# Fitting a minibinder to a thaumatin-like protein

How do you cover a surface that is part oily and part charged? Our target, a thaumatin-like protein from flowering plants, offers a site where prolines and aromatic rings lie among acidic and basic side chains. A binder gains by hiding nonpolar surface from water, but pays for each polar group it buries without a partner.

Here is the target: MRFTTTLPILFPLLLSLLFTSTHAATFDILNKCTYTVWAAASPGGGRRLDSGQSWTITVNPGTTNARIWGRTSCTFDANGRGKCETGDCNGLLECQGYGSPPNTLAEFALNQPNNLDYIDISLVDGFNIPMDFSGCRGIQCSVDINGQCPSELKAPGGCNNPCTVFKTNEYCCTDGPGSCGPTTYSKFFKDRCPDAYSYPQDDKTSLFTCPSGTNYKVTFCP

And here is our 64-residue starting binder: MDLEEIMEEFKRFLMHPRYVSYESAEEFLEKVIELYERTEDPEDLEILEQVIEFMIALIESMPR

Predicted structure:
Amino acid sequence: MRFTTTLPILFPLLLSLLFTSTHAATFDILNKCTYTVWAAASPGGGRRLDSGQSWTITVNPGTTNARIWGRTSCTFDANGRGKCETGDCNGLLECQGYGSPPNTLAEFALNQPNNLDYIDISLVDGFNIPMDFSGCRGIQCSVDINGQCPSELKAPGGCNNPCTVFKTNEYCCTDGPGSCGPTTYSKFFKDRCPDAYSYPQDDKTSLFTCPSGTNYKVTFCP
Amino acid sequence: MDLEEIMEEFKRFLMHPRYVSYESAEEFLEKVIELYERTEDPEDLEILEQVIEFMIALIESMPR
Repeated sequence: MRFTTTLPILFPLLLSLLFTSTHAATFDILNKCTYTVWAAASPGGGRRLDSGQSWTITVNPGTTNARIWGRTSCTFDANGRGKCETGDCNGLLECQGYGSPPNTLAEFALNQPNNLDYIDISLVDGFNIPMDFSGCRGIQCSVDINGQCPSELKAPGGCNNPCTVFKTNEYCCTDGPGSCGPTTYSKFFKDRCPDAYSYPQDDKTSLFTCPSGTNYKVTFCP
Repeated sequence: MDLEEIMEEFKRFLMHPRYVSYESAEEFLEKVIELYERTEDPEDLEILEQVIEFMIALIESMPR
């Protein structure tokens, strides 16, 4: 595989791409917590949301590897540089990549095959803030996970997934399909948020679809 | 692997790329190309082309 070039086989595939007219999806991000949340989006950047504030972003059609999360206990200077206790993205107010666990994730991939968007809430990067992620249907994870967090998984302001703490295939599922399964630690998360990913291959009960063209809402502390 | 099985495995690369290995992504892409080469249905070919395009981009972005 590694020495087999894909170029000759896949070259005609690149030439067959056609423009289609599609619209960006909107994501309304609302902070219903009593505390300030610094919302983050990759793509999208980041923004401070005091209690009750909202922020609407647009996401280009076909966007994948995309996520929205909240950051807590942040301090930023006038240049947008600083630090957050949870979900920190390399000290930037306007995130350019992944946040530092623990952080509850709204994950999405838009305009995928069969005219579907894929959406989930994921706890594979841990939990910090309760979340609702809704579009054509709702996904929610609003149980007090932080208050019940196993001692080995506790983190300042959140609850880590065992993948973050132990970094083995048993928890991170890096060795391919069927290489991992539910564990006592992932069951802690799954029992509290049955619709959220509790480990990386939890797709059967955690991954949902909407028709492409759906607009979404992410609510912190629903 | 048939199309249903390909699409089921595709989900983990699509949604959790940071938790997959370079080697597993290469192995999966090979399986998708093998199915593509023996597929005749135009709708299935279109789906497989999209998966192949995604997997190539993912693999190119991964550290080795």

Every structure and outcome here is a computed prediction, untested at the bench.

The binder has three helices. Helix 1 and the loop after it make most of the contacts, while helix 3 leans against target P113 and T64. Edits always refer to the binder, and each variant is built on and compared with the best design so far, which we call the template.

## 1. E53A

Following E53A, the complex is predicted to be about equally stable. Neither glutamate nor alanine at this helix 3 position keeps hold of the target, so there is apparently little to lose. The template stays.

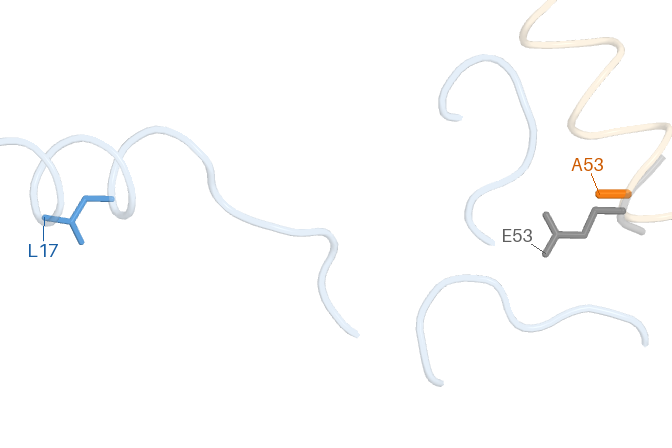
E53A near target L17, with the old side chain gray, the new one orange and target residues blue. Here and below, any dashes link polar atoms that lie close in one sampled model; the text goes by what most predictions agree on, which may be fewer bonds.

## 2. F10M, P17E, E37R, I47L

A quick look at F10M, P17E, E37R and I47L: together they seem to hurt predicted binding badly. M10 reaches target P113, E17 meets target N65, and L47 extends to target N114, while position 37 stays out of contact. But binder L14 and M15 lose their contacts with target A109 and Y118, respectively, and binder Y19 loses its hydrogen bond to target D125. Gains at the edge may have cost the fit at the center. We keep the template.

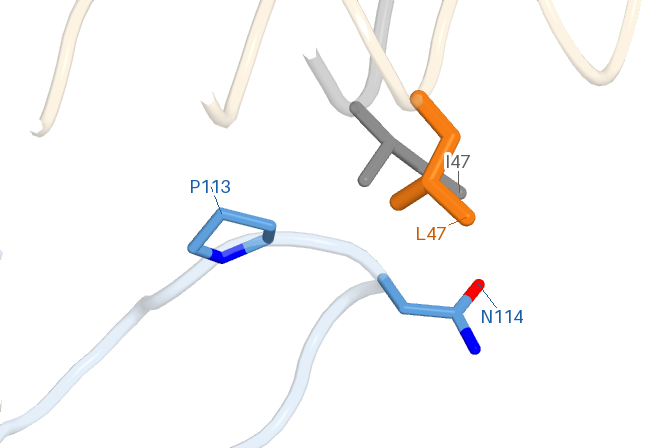
I47L beside target P113 and N114.

## 3. E26V

If E26V is engineered into this binder, the target is expected to find it an essentially unchanged partner. This helix 2 position has no lasting contact with either side chain, and we leave the edit behind.

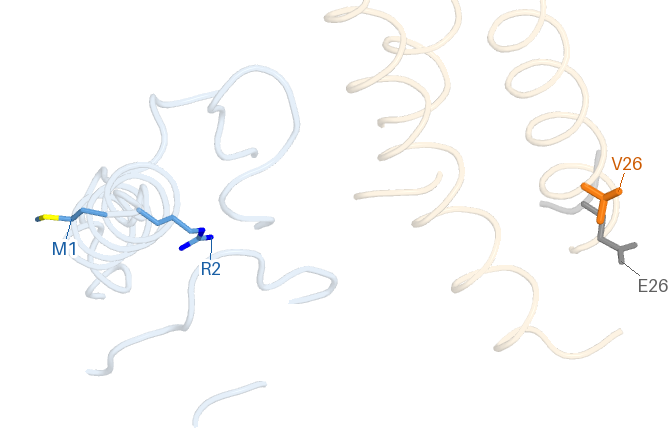
E26V with target M1 and R2.

## 4. R18N, L29V, Y36F, E37L

For R18N, L29V, Y36F and E37L, the predicted result is a loss in binding relative to the template. Only position 18, in the loop, touches the target. Arginine there forms a salt bridge with target D125 and rests against Y98, whereas the shorter, neutral asparagine just grazes Y98. That is the likeliest cost, though the helix 2 edits could affect the fold. The template stands.

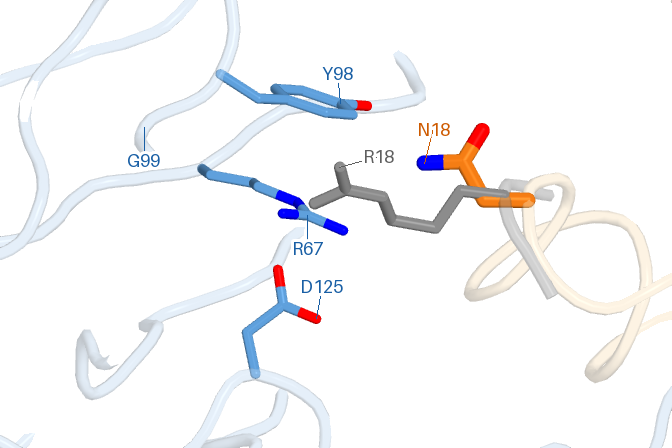
R18N among target R67, Y98 and D125.

## 5. R12H, E43H

With R12H and E43H, the modelled complex is more stable. In helix 1, R12 lies along target G176, P177 and Q201. The compact histidine keeps Q201 and hydrogen-bonds to the backbone of target P200. In helix 3, H43 hydrogen-bonds to target N114, where glutamate had no partner, and binder F13 also gains target P177. Either edit could be responsible, and both enter the new template.

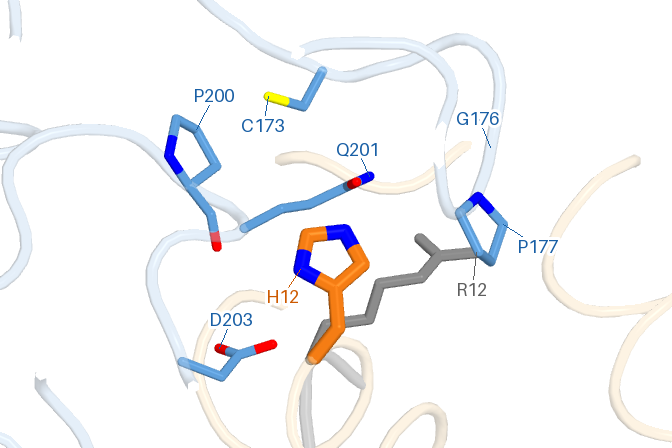
R12H with target G176, P177, P200 and Q201.

## 6. E49L

At a glance, E49L seems neutral for predicted binding. Neither side chain engages the target from this spot on helix 3, and binder I47 slips off target N114 at no evident cost. We do not adopt it.

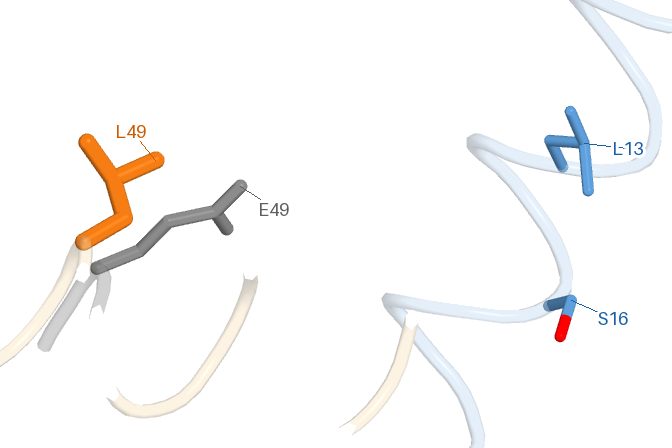
E49L near target L13 and S16.

## 7. E8A, M15K, H16N, E26A

Build in E8A, M15K, H16N and E26A, and the target is predicted to find a much looser partner. The alanines replace residues with little or no contact. K15 gains salt bridges to target E107 and D120, but gives up methionine's fit against F108 and Y118. N16 loses histidine's hydrogen bonds to target E107 and the P200 backbone. The new salt bridges probably cannot repay those losses and the cost of burying a charge. The template is unchanged.

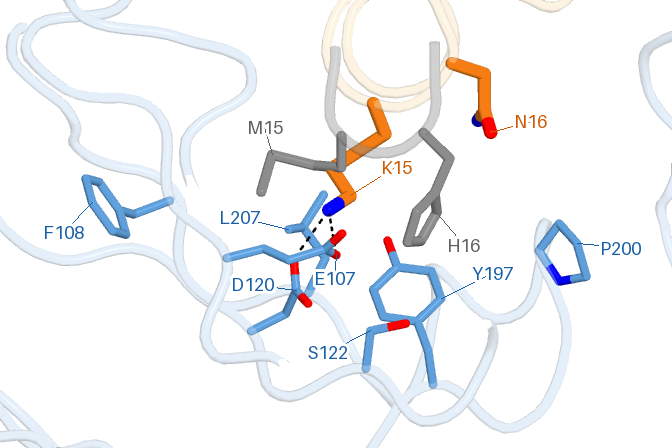
M15K and H16N with target E107, F108, D120, Y197 and P200.

## 8. F10I, M15I, E26D, Q50G

When we examine F10I, M15I, E26D and Q50G, the result is a large predicted loss. The binder cannot be placed reliably, so we have no new contacts to read. Branched isoleucine may fit poorly where flexible M15 lay against target F108 and Y118, and glycine may weaken helix 3, but these are guesses. We set the variant aside.

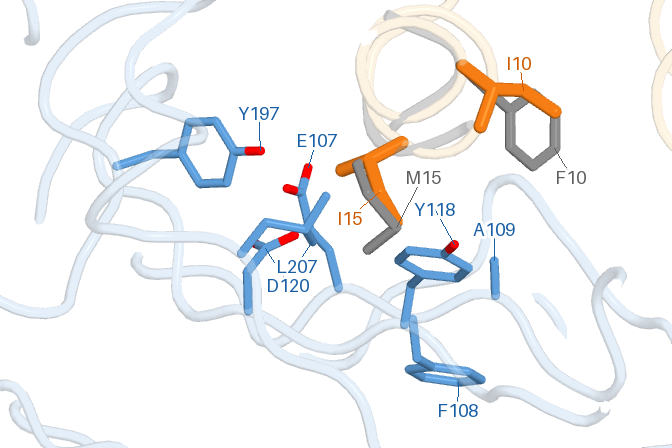
M15I and F10I with target F108, A109, Y118 and L207.

## 9. R18E, E53D, F54Q, R64Q

Following R18E, E53D, F54Q and R64Q, the computed complex is far less stable. R18 sits near the like charge of target R67, so reversal looks attractive, and E18 does pair with R67. But it abandons target D125 and Y98 and approaches the acidic E107, trading one repulsion for another. Meanwhile Q54 swaps phenylalanine's contact with target T64 for a hydrogen bond to Q112. Positions 53 and 64 remain out of contact. Either exchange could matter, and the template stays.

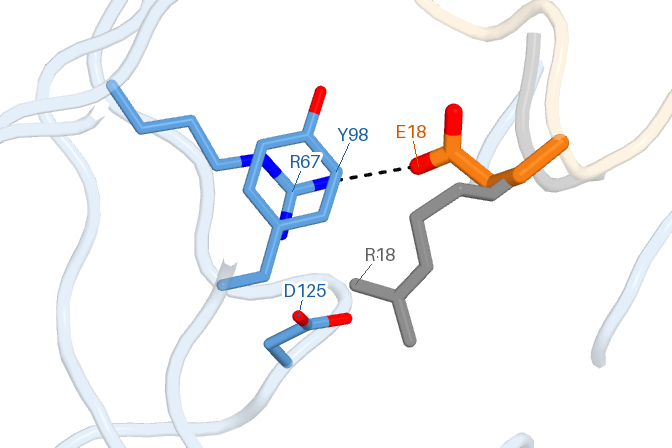
R18E among target R67, Y98 and D125.

## 10. K11Y, F13W, P17Y, E26W

Taken together, K11Y, F13W, P17Y and E26W seem to hurt predicted binding severely. Y11 and Y17 add hydrogen bonds to target Y118 and N65, respectively, and W26 finds no partner. However, W13 loses target P177, binder R18 loses its salt bridge, and binder Y19 leaves target C163. The added bulk, or the loss of a rigid proline, may displace the loop. None of these goes forward.

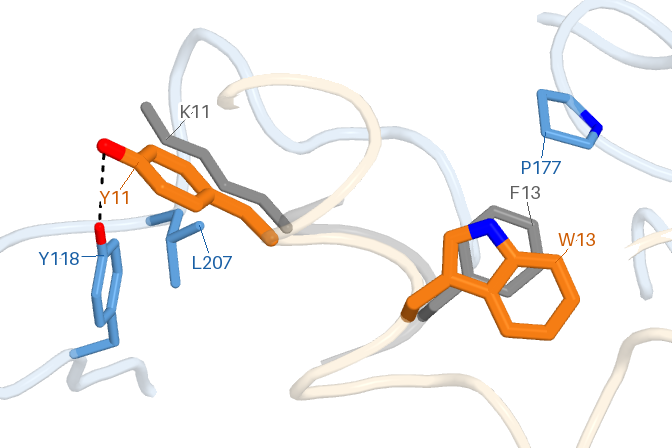
K11Y and F13W with target Y118, P177 and L207.

## 11. L14F, E49V

Given L14F and E49V, the target should, by prediction, find the binder a far looser partner. L14 nestles among target T64, A109, Q112 and Y118. Phenylalanine loses T64, and binder H12 shifts from target P200 to D203. Since position 49 makes no contact and tolerates leucine, we suspect that the ring is too large for this niche. We keep the template.

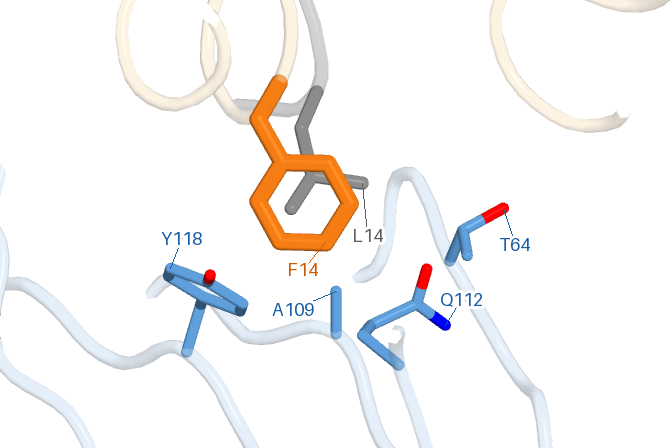
L14F among target T64, A109, Q112 and Y118.

## 12. K11E, H16I, Y22V, E53Y

Binding of the K11E, H16I, Y22V and E53Y variant is computed to fall far below the template's. E11 retains lysine's contacts with target Y118 and L207, V22 stays out of contact, and Y53 reaches target L13. I16 touches target P200 but loses Y197 and cannot hydrogen-bond to E107. Leaving that acid without its partner is a plausible cause. The template holds.

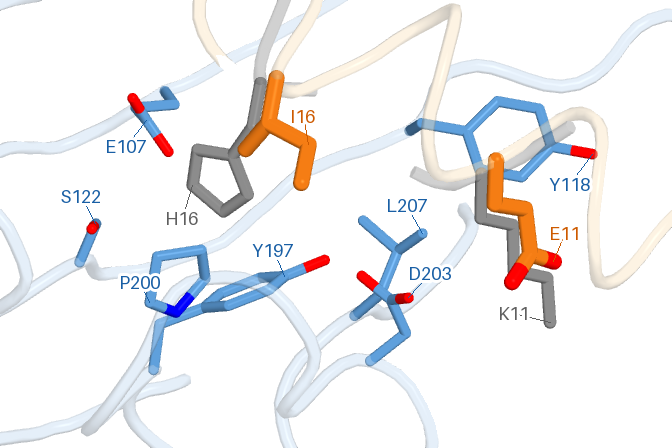
H16I and K11E with target E107, Y118, Y197, P200 and L207.

## 13. E9T, F10L, H16F, E26D

After E9T, F10L, H16F and E26D, the predicted complex is much less stable. T9 lets go of target P177, L10 settles against target P113, and D26 touches nothing. F16 lies against target V124 and Y197 but offers E107 no hydrogen bond, and binder L14 loses part of its niche. Position 16 again appears to need a donor, though the edits are not separable. We retain the template.

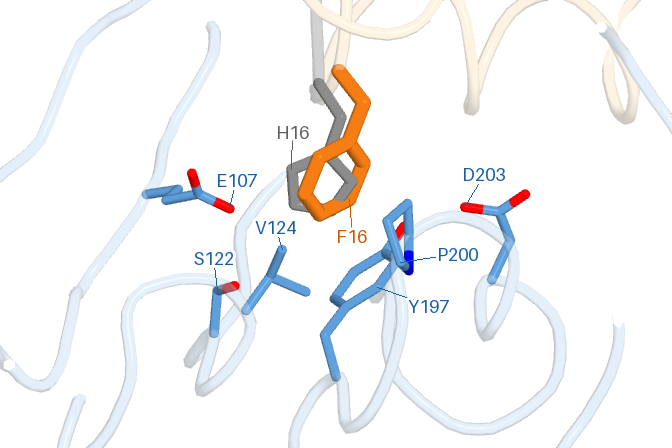
H16F with target E107, V124, Y197 and P200.

## 14. Y19F

On a quick pass, Y19F seems to help predicted binding. This loop tyrosine sits against target V124, C163 and P200 and hydrogen-bonds to D125. Phenylalanine gives up that bond, keeps the other contacts and adds target C172. Presumably the hydroxyl does not earn its place in such nonpolar surroundings. Here we can credit a single edit, and it joins the template.

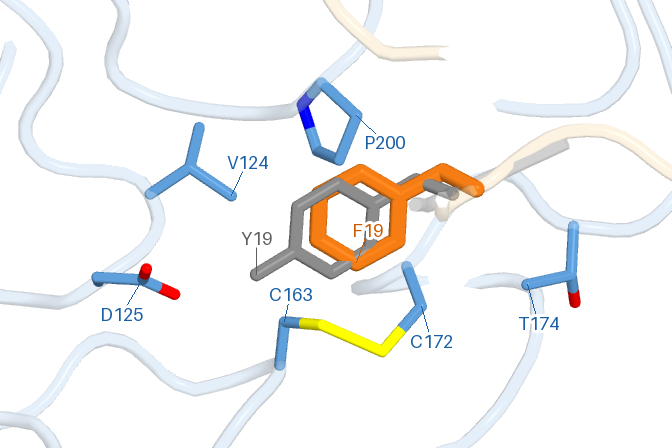
Y19F with target V124, D125, C163, C172 and P200.

## 15. F19W, H43Y

If F19W and H43Y go in, the target is expected to find the binder a looser partner. Tryptophan reaches the same target residues as phenylalanine, while binder F13 and H16 each lose some contact. Y43 drops the hydrogen bond to target N114. Crowding, the missing bond or both could explain it. The template stays.

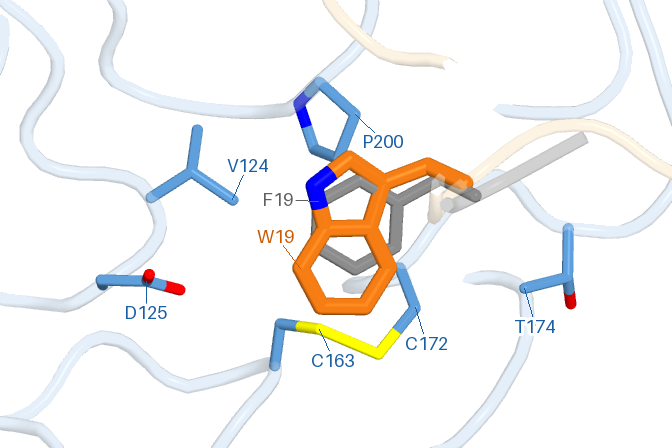
F19W with target V124, C163, C172 and P200.

## 16. H12Y, F19Y

For H12Y with F19Y, the modelled result is a large loss in binding. Y19 regains its bond to target D125 and loses C172, undoing the earlier improvement. Y12 hydrogen-bonds to the target C173 backbone and spreads over G176 and P177, roughly where arginine lay. The size of the drop suggests that Y12 adds a cost, although its contacts do not show why. Neither edit is kept.

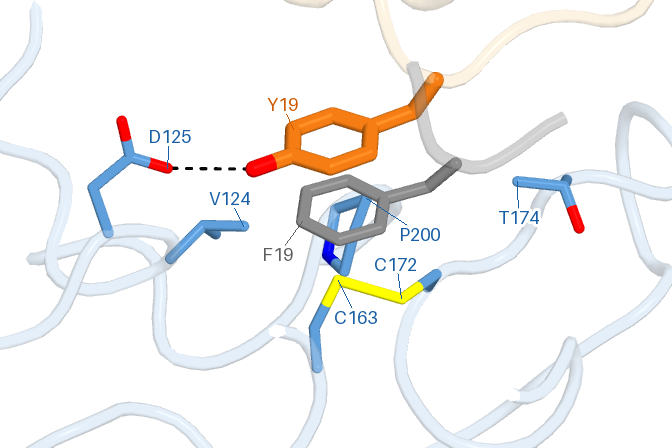
F19Y with target V124, D125, C163 and C172.

## 17. K11E, H16K, S24V, I47V

Following K11E, H16K, S24V and I47V, the complex is predicted to be more stable. K16 replaces histidine's hydrogen bonds with a salt bridge to target E107 and a hydrogen bond to S122, while keeping Y197. E11 now hydrogen-bonds to target Y118, V24 firms up a faint contact with target G176, and V47 keeps target P113 but releases N114. Binder H12 also bonds to target D203. Lysine's reach and charge are an appealing explanation, but no edit is isolated. All four go forward.

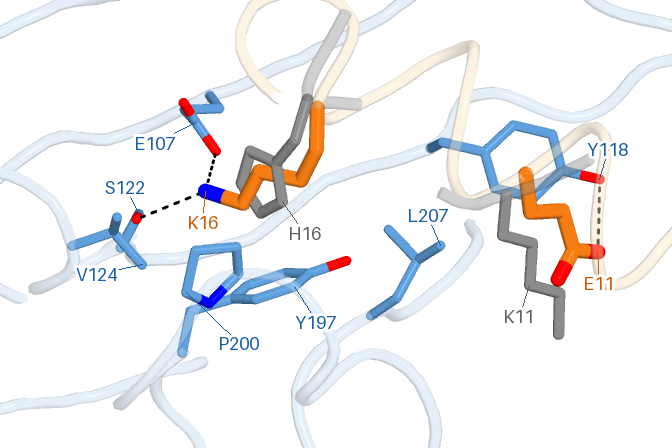
H16K and K11E with target E107, Y118, S122, Y197 and L207.

## What this target asks of a binder

Variant 17 is the best overall, predicted to bind far better than the start, with a confidently modelled interface. It carries K11E, R12H, H16K, Y19F, S24V, E43H and I47V.

Its sequence is: MDLEEIMEEFEHFLMKPRFVSYEVAEEFLEKVIELYERTEDPHDLEVLEQVIEFMIALIESMPR

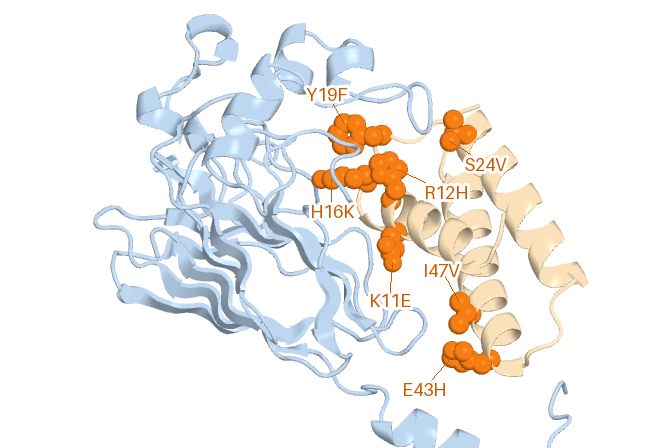
The final complex, with the target pale blue, the binder pale orange and side chains that differ from the start as orange spheres.

The predictions favor a nonpolar center: binder L14 against target A109 and Y118, M15 against target F108 and L207, and phenylalanine at 19 against target V124, C163 and P200. Beside these, they favor long, positive side chains, with K16 facing target E107 and R18 facing target D125. Around the rim, histidines at 12 and 43 supply hydrogen bonds, while M7, F10, V47 and Q50 cover target P113.

They argue against larger rings at 12, 14 and 19, lysine or isoleucine at 15, short or nonpolar residues at 16, and removing the positive charge at 18, though most of that evidence comes from combined edits. Single edits at 26, 49 and 53, outside the interface, change little. On this target, the predictions favor a good fit at the center over extra contacts at its expense.